Student: The target is a pentatricopeptide repeat-containing protein from Chenopodium quinoa, whose helices mix greasy side chains with charged ones. How can a nanobody cover the grease without burying charges unpaired?

Target: MKLIRPLPGIIDFNMLLSSICKIKPHPPFSTVISLYRHLLLLGLRPDHYSLTILANCYCRLGSVHFGLSLLAFTFKLGYQPDVVTFNTLINGFIHSHQLDKSVRLLDKVVNLGFQPDMVTYGSMFKGLCRSGDNAGALKLLENMESYGHYMSDVVIYDTIIDSLCKDQLLPQALHLFKEMKVNGISPNVFTCTTLI

Starting nanobody: QVQLVESGGGLVQAGASLRLSCAASGSFGLLSSYSKGWYRQAPGKQRELVAAIDIATYEINYADSVKGRFTISRDRAKNMVYLQMNSLKPEDTAVYYCNFRRTYDDEEYDSWGQGTQVTVSS

In silico complex, binder last:
């Protein structure tokens, strides 16, 4: 009796390698890159999802320029960038302390007709706050209202308030909390707990 | 490409109060460093700062002549900036201008409204 099953394809490996990139505490990004090189030698050509995973790996390793080149290559192949693609680049620029490039990329994407979502903005706020750039986070919050895409979201305010509190900027945190109510955003239990 | 429209000016007696409003519309870059505020210009004088908010720090700067009498505030969701003017004096008579300052591509840009007249009679 013979066991017959299909061999794993590039899609199966994309799913596996994407999951490996989430392993804590030290995701093995360079190992994922090496595995994609071996898959190519075995005749499993990377697809545009593979290139997106690779771009993330390079960005997380500090090679943001090469990550950008990979994503530009997917665009030249006729694949329309998605929000995951832009989040990868945005986070890469933020982690390399290139906030202005991340925001310019977002502006360019909006001009191309892409509609940013709360995941995109959330990634930018988290990155700014993790890098200690509270001033940048406050400026971004002020400016995103002008794009007409700002939806009331307590998560963004909570992210910034938490960062301000951790950096011992309590007057600014309280000021932003008061502005939540003026802006029609209802504080929740998490918001109140963070301020205590 | 920010457009600013002031309102709320008028003729009042000394000691009265007025509230100026500035409605902002249009779009601007996400990289902007903002100062949002009010300037005024009396006849034959230079335009001077009245009050401004630094968006990156929430610091507020008032001219010495208005401290304790004027209060700047804003409504972020409506993109509005306000100037509450209490205990008005004849010296406060001027055209009041809303000003947004931003930086884009390492260049500074000022946006100004058309101004609203405030006249304080003795």

Tutor: We can compare mutants, though every structure and outcome is computed, with no experiment to confirm it. Numbering is sequential along each chain, rather than by an antibody scheme. Residues we name above 102 are the target's, and the rest are the nanobody's.

Student: Leu30, in CDR1, rests against Leu106, Leu140, Asn143 and Met144. Is the interaction likely to be reinforced by L30T?

Tutor: No, likely undermined. The mutant finds no reliable placement, perhaps because threonine is too short and polar for that patch.

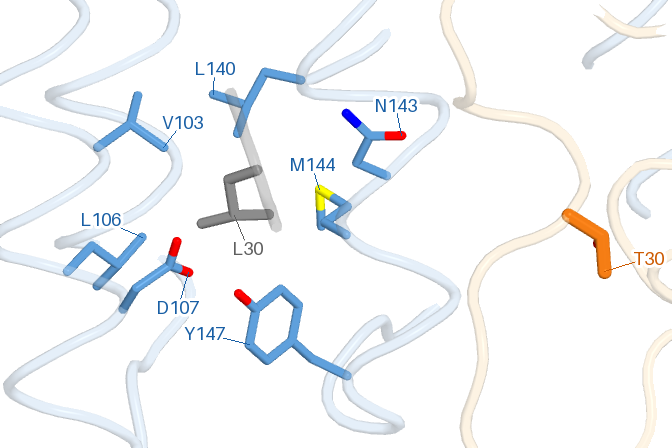
L30T laid onto the earlier pose near Leu106 and Leu140, with the old side chain gray, the new one orange and target residues blue. These views use one predicted model apiece and draw its polar contacts as dashes; the text goes by what most predictions agree on, which may be fewer bonds.

Student: Phe28 touches Asn143, and Ile55, in CDR2, lies against Lys139 and Glu142. What's the verdict on F28H+L30V+I55Y?

Tutor: Unfavourable, with weaker predicted binding and an uncertain pose. Valine may be too short, but the blame cannot be divided.

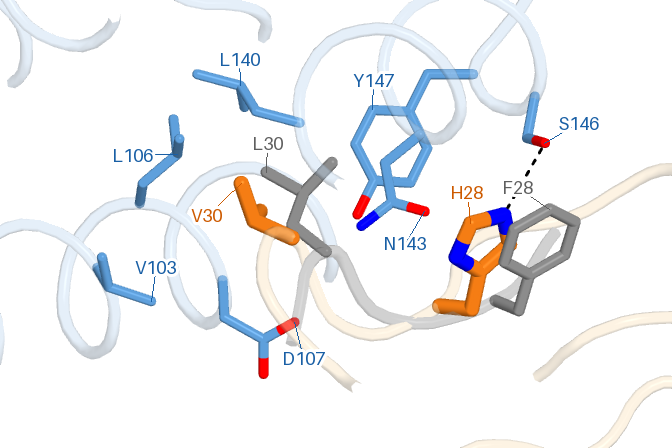
L30V and F28H near Leu106, Leu140 and Asn143.

Student: Should I expect L30I, at that same greasy patch, to boost binding?

Tutor: Yes, a boost is likely, so this becomes the working design. Ile30 trades Leu106 for Asp107, keeping its other partners, and Gly29 gains a backbone hydrogen bond to Asn143. Isoleucine retains leucine's greasy bulk, and its shape may reseat the loop.

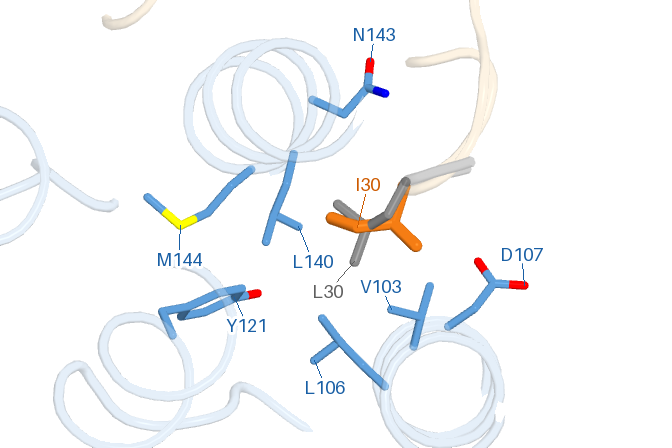
L30I near Asp107, Leu140 and Met144.

Student: Phe28 now has no steady partner, Leu31 touches Val103, and Ser32's backbone hydrogen-bonds to Asn143. Does F28P+L31F+S32G sacrifice binding strength?

Tutor: Yes, predicted strength is sacrificed. Pro28 meets Tyr147 and Phe31 adds Leu128, Gly136 and Leu140, but Ser32 and Tyr34's bonds to Asn143 disappear. Those losses may outweigh the packing.

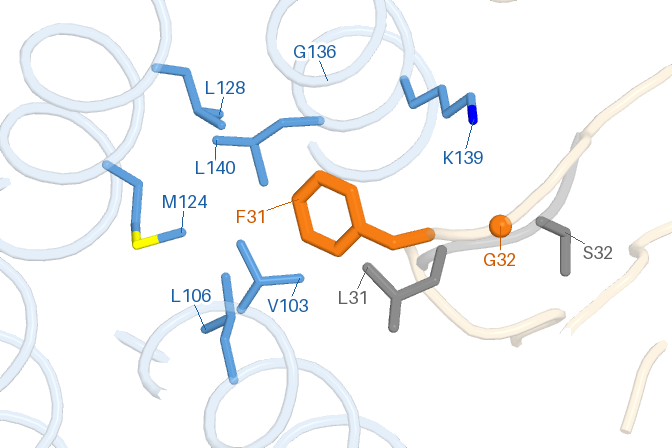
L31F and S32G near Val103, Leu128 and Leu140.

Student: Ser27 grazes Tyr147, Tyr34 hydrogen-bonds to Asn143, and Arg102, in CDR3, has no lasting contact. S27Q+Y34I+R102Y: keep or toss?

Tutor: Keep; predicted binding improves, and all three carry forward. Gln27 only brushes Asn111, and the other two hold nothing steadily. The benefit may be indirect: Leu31 gains Gly136 and Lys139, while Ser33 bonds to Asn143 in place of Ser32.

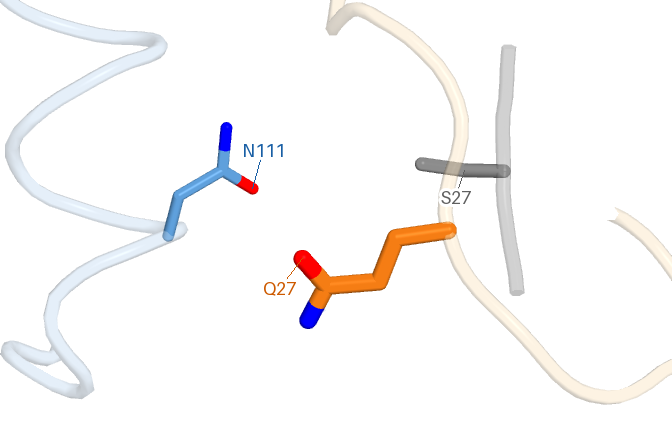
S27Q near Asn111, with the old binder laid onto the new pose.

Student: Leu31 now sits against Val103, Gly136, Lys139 and Leu140. Is the interaction likely to be reinforced by L31Y?

Tutor: No, likely left as is, so leucine stays. Tyr31 gains Leu128 and a hydrogen bond to Asp133 but gives up Lys139 and Leu140, apparently an even trade.

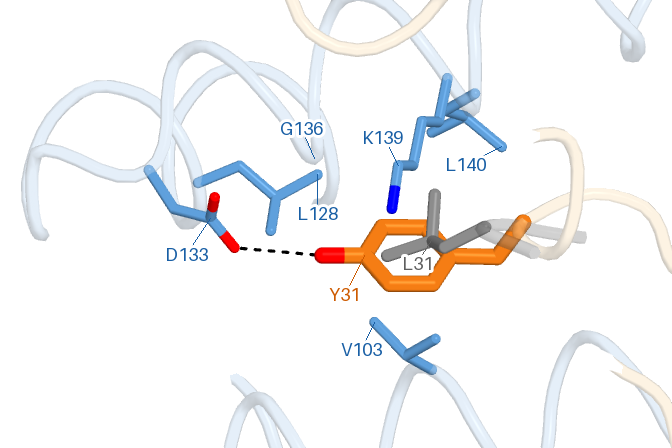
L31Y near Val103, Leu128 and Asp133.

Student: Ser33 bonds to Asn143, and Ala56 skims Ala135, Leu138 and Lys139. What's the verdict on S33Q+A56I?

Tutor: Unfavourable, with much weaker predicted binding. Ile56 settles against Ala135 and Lys139, but Ser33's bond and Ile30's backbone bond to Asn143 both go. Either larger side chain could be displacing CDR1.

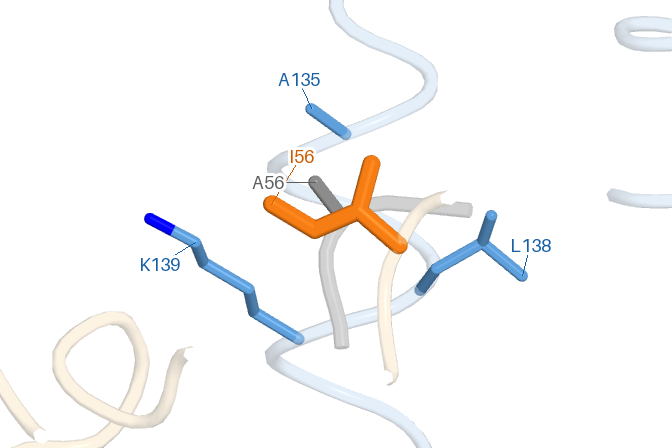
A56I near Ala135, Leu138 and Lys139.

Student: Should I expect L31K to boost binding, where leucine covers Val103 and Leu140?

Tutor: No, expect a steep decline. Lys31 leaves that patch and merely grazes Asp107 and Asn143, probably because burying its charge is costly.

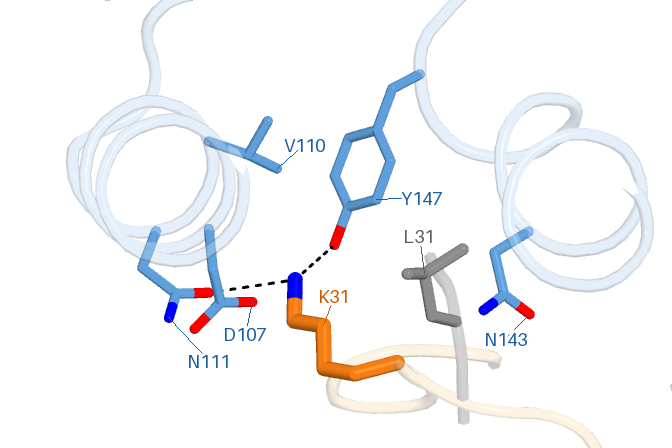
L31K near Asp107 and Asn143, with the old binder laid onto the new pose.

Student: Gln27 brushes Asn111. Ile30 contacts Leu106 and Leu140, with backbone bonds to Asp107 and Asn143. Does Q27L+I30N sacrifice binding strength?

Tutor: Yes, a great deal in the prediction, and no convincing pose emerges. Polar asparagine among leucines is the likelier culprit, echoing threonine, though it isn't tested alone.

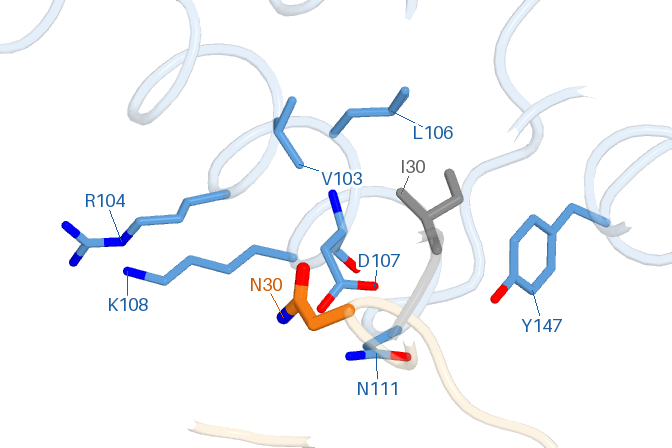
I30N laid onto the earlier pose near Leu106 and Asp107.

Student: Ile55 lies across Lys139 and Glu142. I55E: keep or toss?

Tutor: Toss; predicted binding worsens sharply, and the placement becomes unreliable. Glutamate might pair with Lys139, but repulsion from Glu142 and lost greasy contact plausibly dominate.

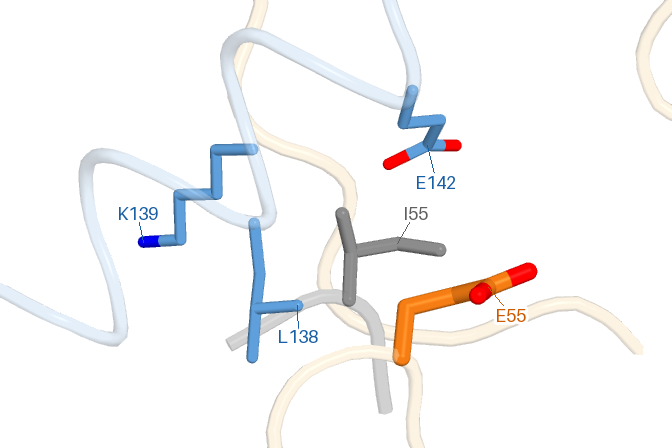
I55E near Lys139 and Glu142.

Student: Tyr58, in CDR2, nestles among Leu138, Leu141, Glu142 and Leu176, hydrogen-bonding to Leu138 and Glu142. Is the interaction likely to be reinforced by Y58N?

Tutor: No, likely undermined. Asn58 bonds to His175 and Glu179 but packs against Leu138 alone. Those bonds seem a poor substitute for a ring among leucines.

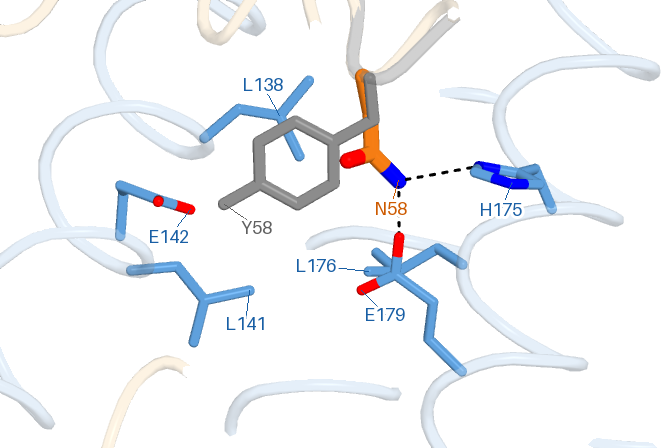
Y58N near Leu138, His175 and Glu179.

Student: Ile30 grips with both side chain and backbone. What's the verdict on I30P?

Tutor: Unfavourable, with far weaker predicted binding and no trustworthy pose. Proline has a short reach and no backbone NH, which could spoil both the packing and the bonding.

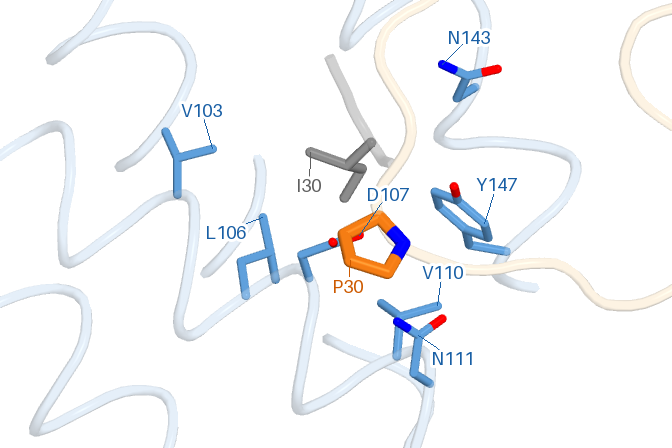
I30P laid onto the earlier pose near Leu106, Asp107 and Asn143.

Student: Should I expect L31I, at the Val103 and Leu140 patch, to boost binding?

Tutor: No, expect a decline. Ile31 loses that packing and makes only a backbone bond to Asn143. Branching next to the backbone may fit poorly here.

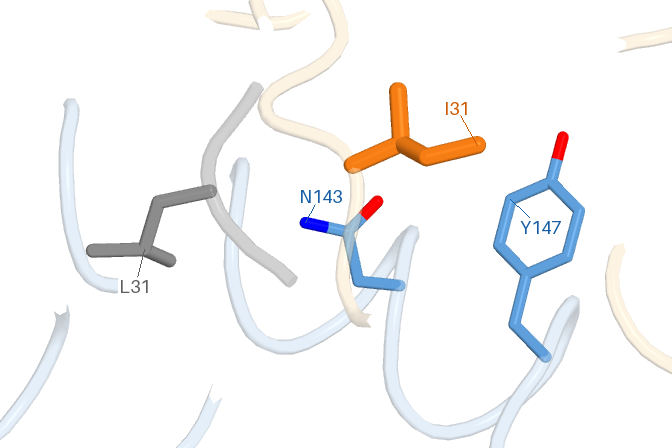
L31I near Asn143 and Tyr147, with the old binder laid onto the new pose.

Student: Phe28 now bonds to Tyr147 through its backbone. Does F28Y sacrifice binding strength?

Tutor: No, predicted strength is preserved, but without a gain phenylalanine stays. Tyr28 leans on Tyr147, perhaps offsetting the bonds to Asn143 that Ile30 and Ser33 lose.

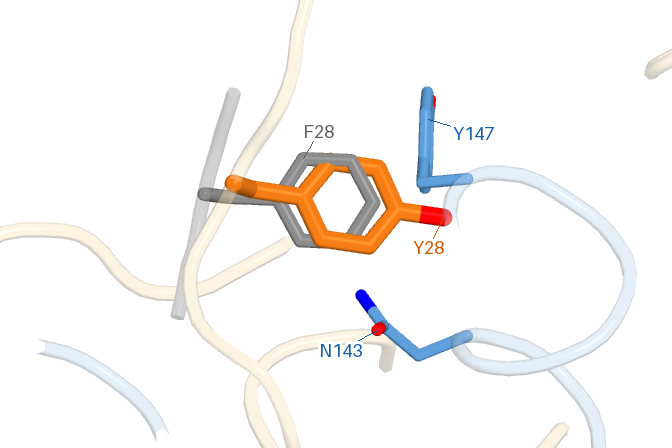
F28Y near Asn143 and Tyr147.

Student: Ile30 touches Leu106 and Leu140, while Leu31 covers Val103, Gly136, Lys139 and Leu140. I30L+L31F: keep or toss?

Tutor: Keep; predicted binding improves, giving a new working design. Leu30 adds packing against Val110, Asn143 and Tyr147, and Phe31 swaps Lys139 for Leu106. Together they seem to fill the greasy surface better. Both residues featured in weaker designs earlier, so context appears to matter.

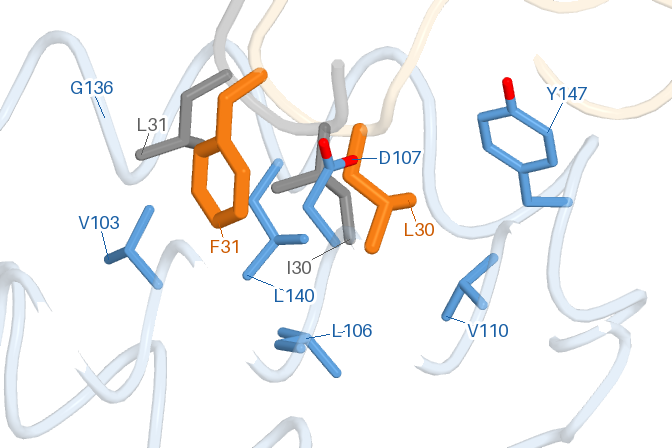
I30L and L31F near Val103, Leu106, Val110 and Leu140.

Student: Phe28 bonds to Tyr147, Leu30 spans that greasy surface, and Lys36 packs and salt-bridges with Glu142. Is the interaction likely to be reinforced by F28P+L30I+K36R?

Tutor: No, likely undermined. Pro28 touches Tyr147, but Ile30 loses Leu140 and Tyr147, and Arg36 keeps the bridge without the packing. Ser33's bond to Asn143 and Tyr58's hold on Leu141 also go, suggesting a shifted fit.

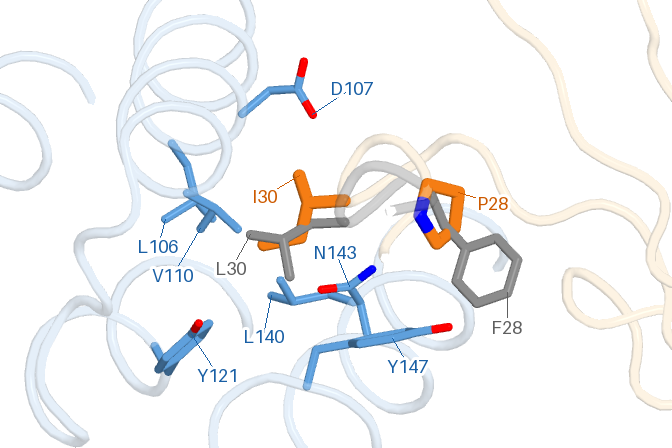
L30I and F28P near Leu106, Val110 and Tyr147.

Student: What's the verdict on F28P+L30I, changing the same Phe28 and Leu30 but leaving Lys36?

Tutor: Neutral. Predicted binding is about unchanged, so the working design stands. Pro28 has no steady partner, while Ile30 keeps both backbone bonds and reaches Tyr121. That points to K36R in the previous decline; arginine's bulkier tip may fit less well beside Glu142.

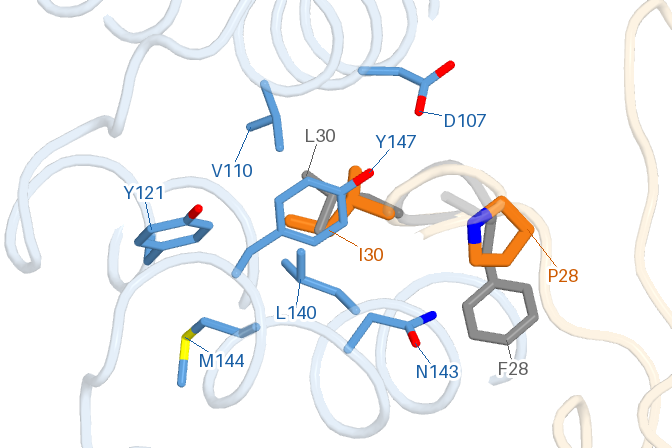
L30I and F28P near Tyr121, Leu140 and Tyr147.

Student: Ala56 skims the helix around Ala135, and Tyr58 sits among its leucines. Should I expect A56P+Y58G to boost binding?

Tutor: No, expect a large decline, with the pose left in doubt. Glycine removes the ring and proline may distort CDR2; either could be responsible.

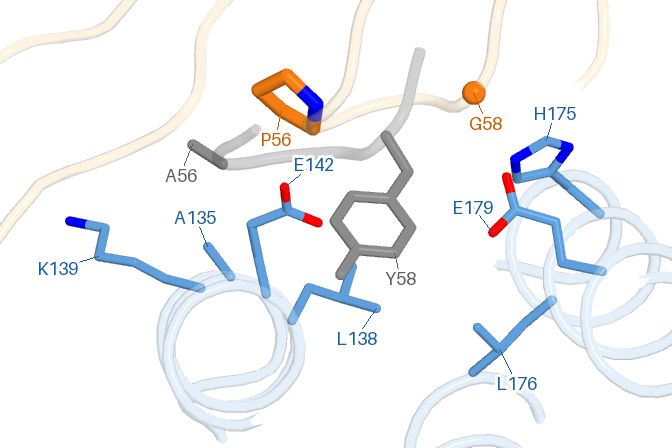
Y58G and A56P near Ala135, Leu138 and Leu176.

Student: Which design comes out best?

Tutor: The one carrying S27Q+L31F+Y34I+R102Y, with Leu30 restored. Its predicted binding is far better than the start's, though confidence in the interface is moderate.

Final nanobody: QVQLVESGGGLVQAGASLRLSCAASGQFGLFSSISKGWYRQAPGKQRELVAAIDIATYEINYADSVKGRFTISRDRAKNMVYLQMNSLKPEDTAVYYCNFRYTYDDEEYDSWGQGTQVTVSS

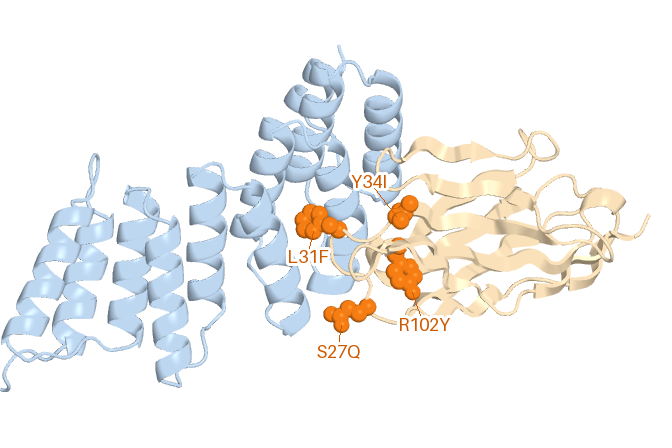
The final complex, with the target pale blue, the binder pale orange and side chains differing from the start as orange spheres.

Student: So what does this target want?

Tutor: The predictions favor two greasy anchors. In CDR1, that means leucine or isoleucine at 30, against Leu106, Val110 and Leu140, and phenylalanine, leucine or tyrosine at 31, over Val103 and Gly136. In CDR2, it means Tyr58 among Leu138, Leu141 and Leu176, with nonpolar Ile55 nearby.

Around these, the favored design hydrogen-bonds to Asp107, Asn143 and Tyr147 through CDR1's backbone and Ser33. Lys36 and framework Arg74 and Arg76 pair with Glu142, and those arginines, never varied, also meet Glu179. Position 28 is more forgiving.

The predictions disfavor short, polar or proline residues at 30, lysine or isoleucine at 31, glutamate at 55, a small residue at 58 and probably arginine at 36.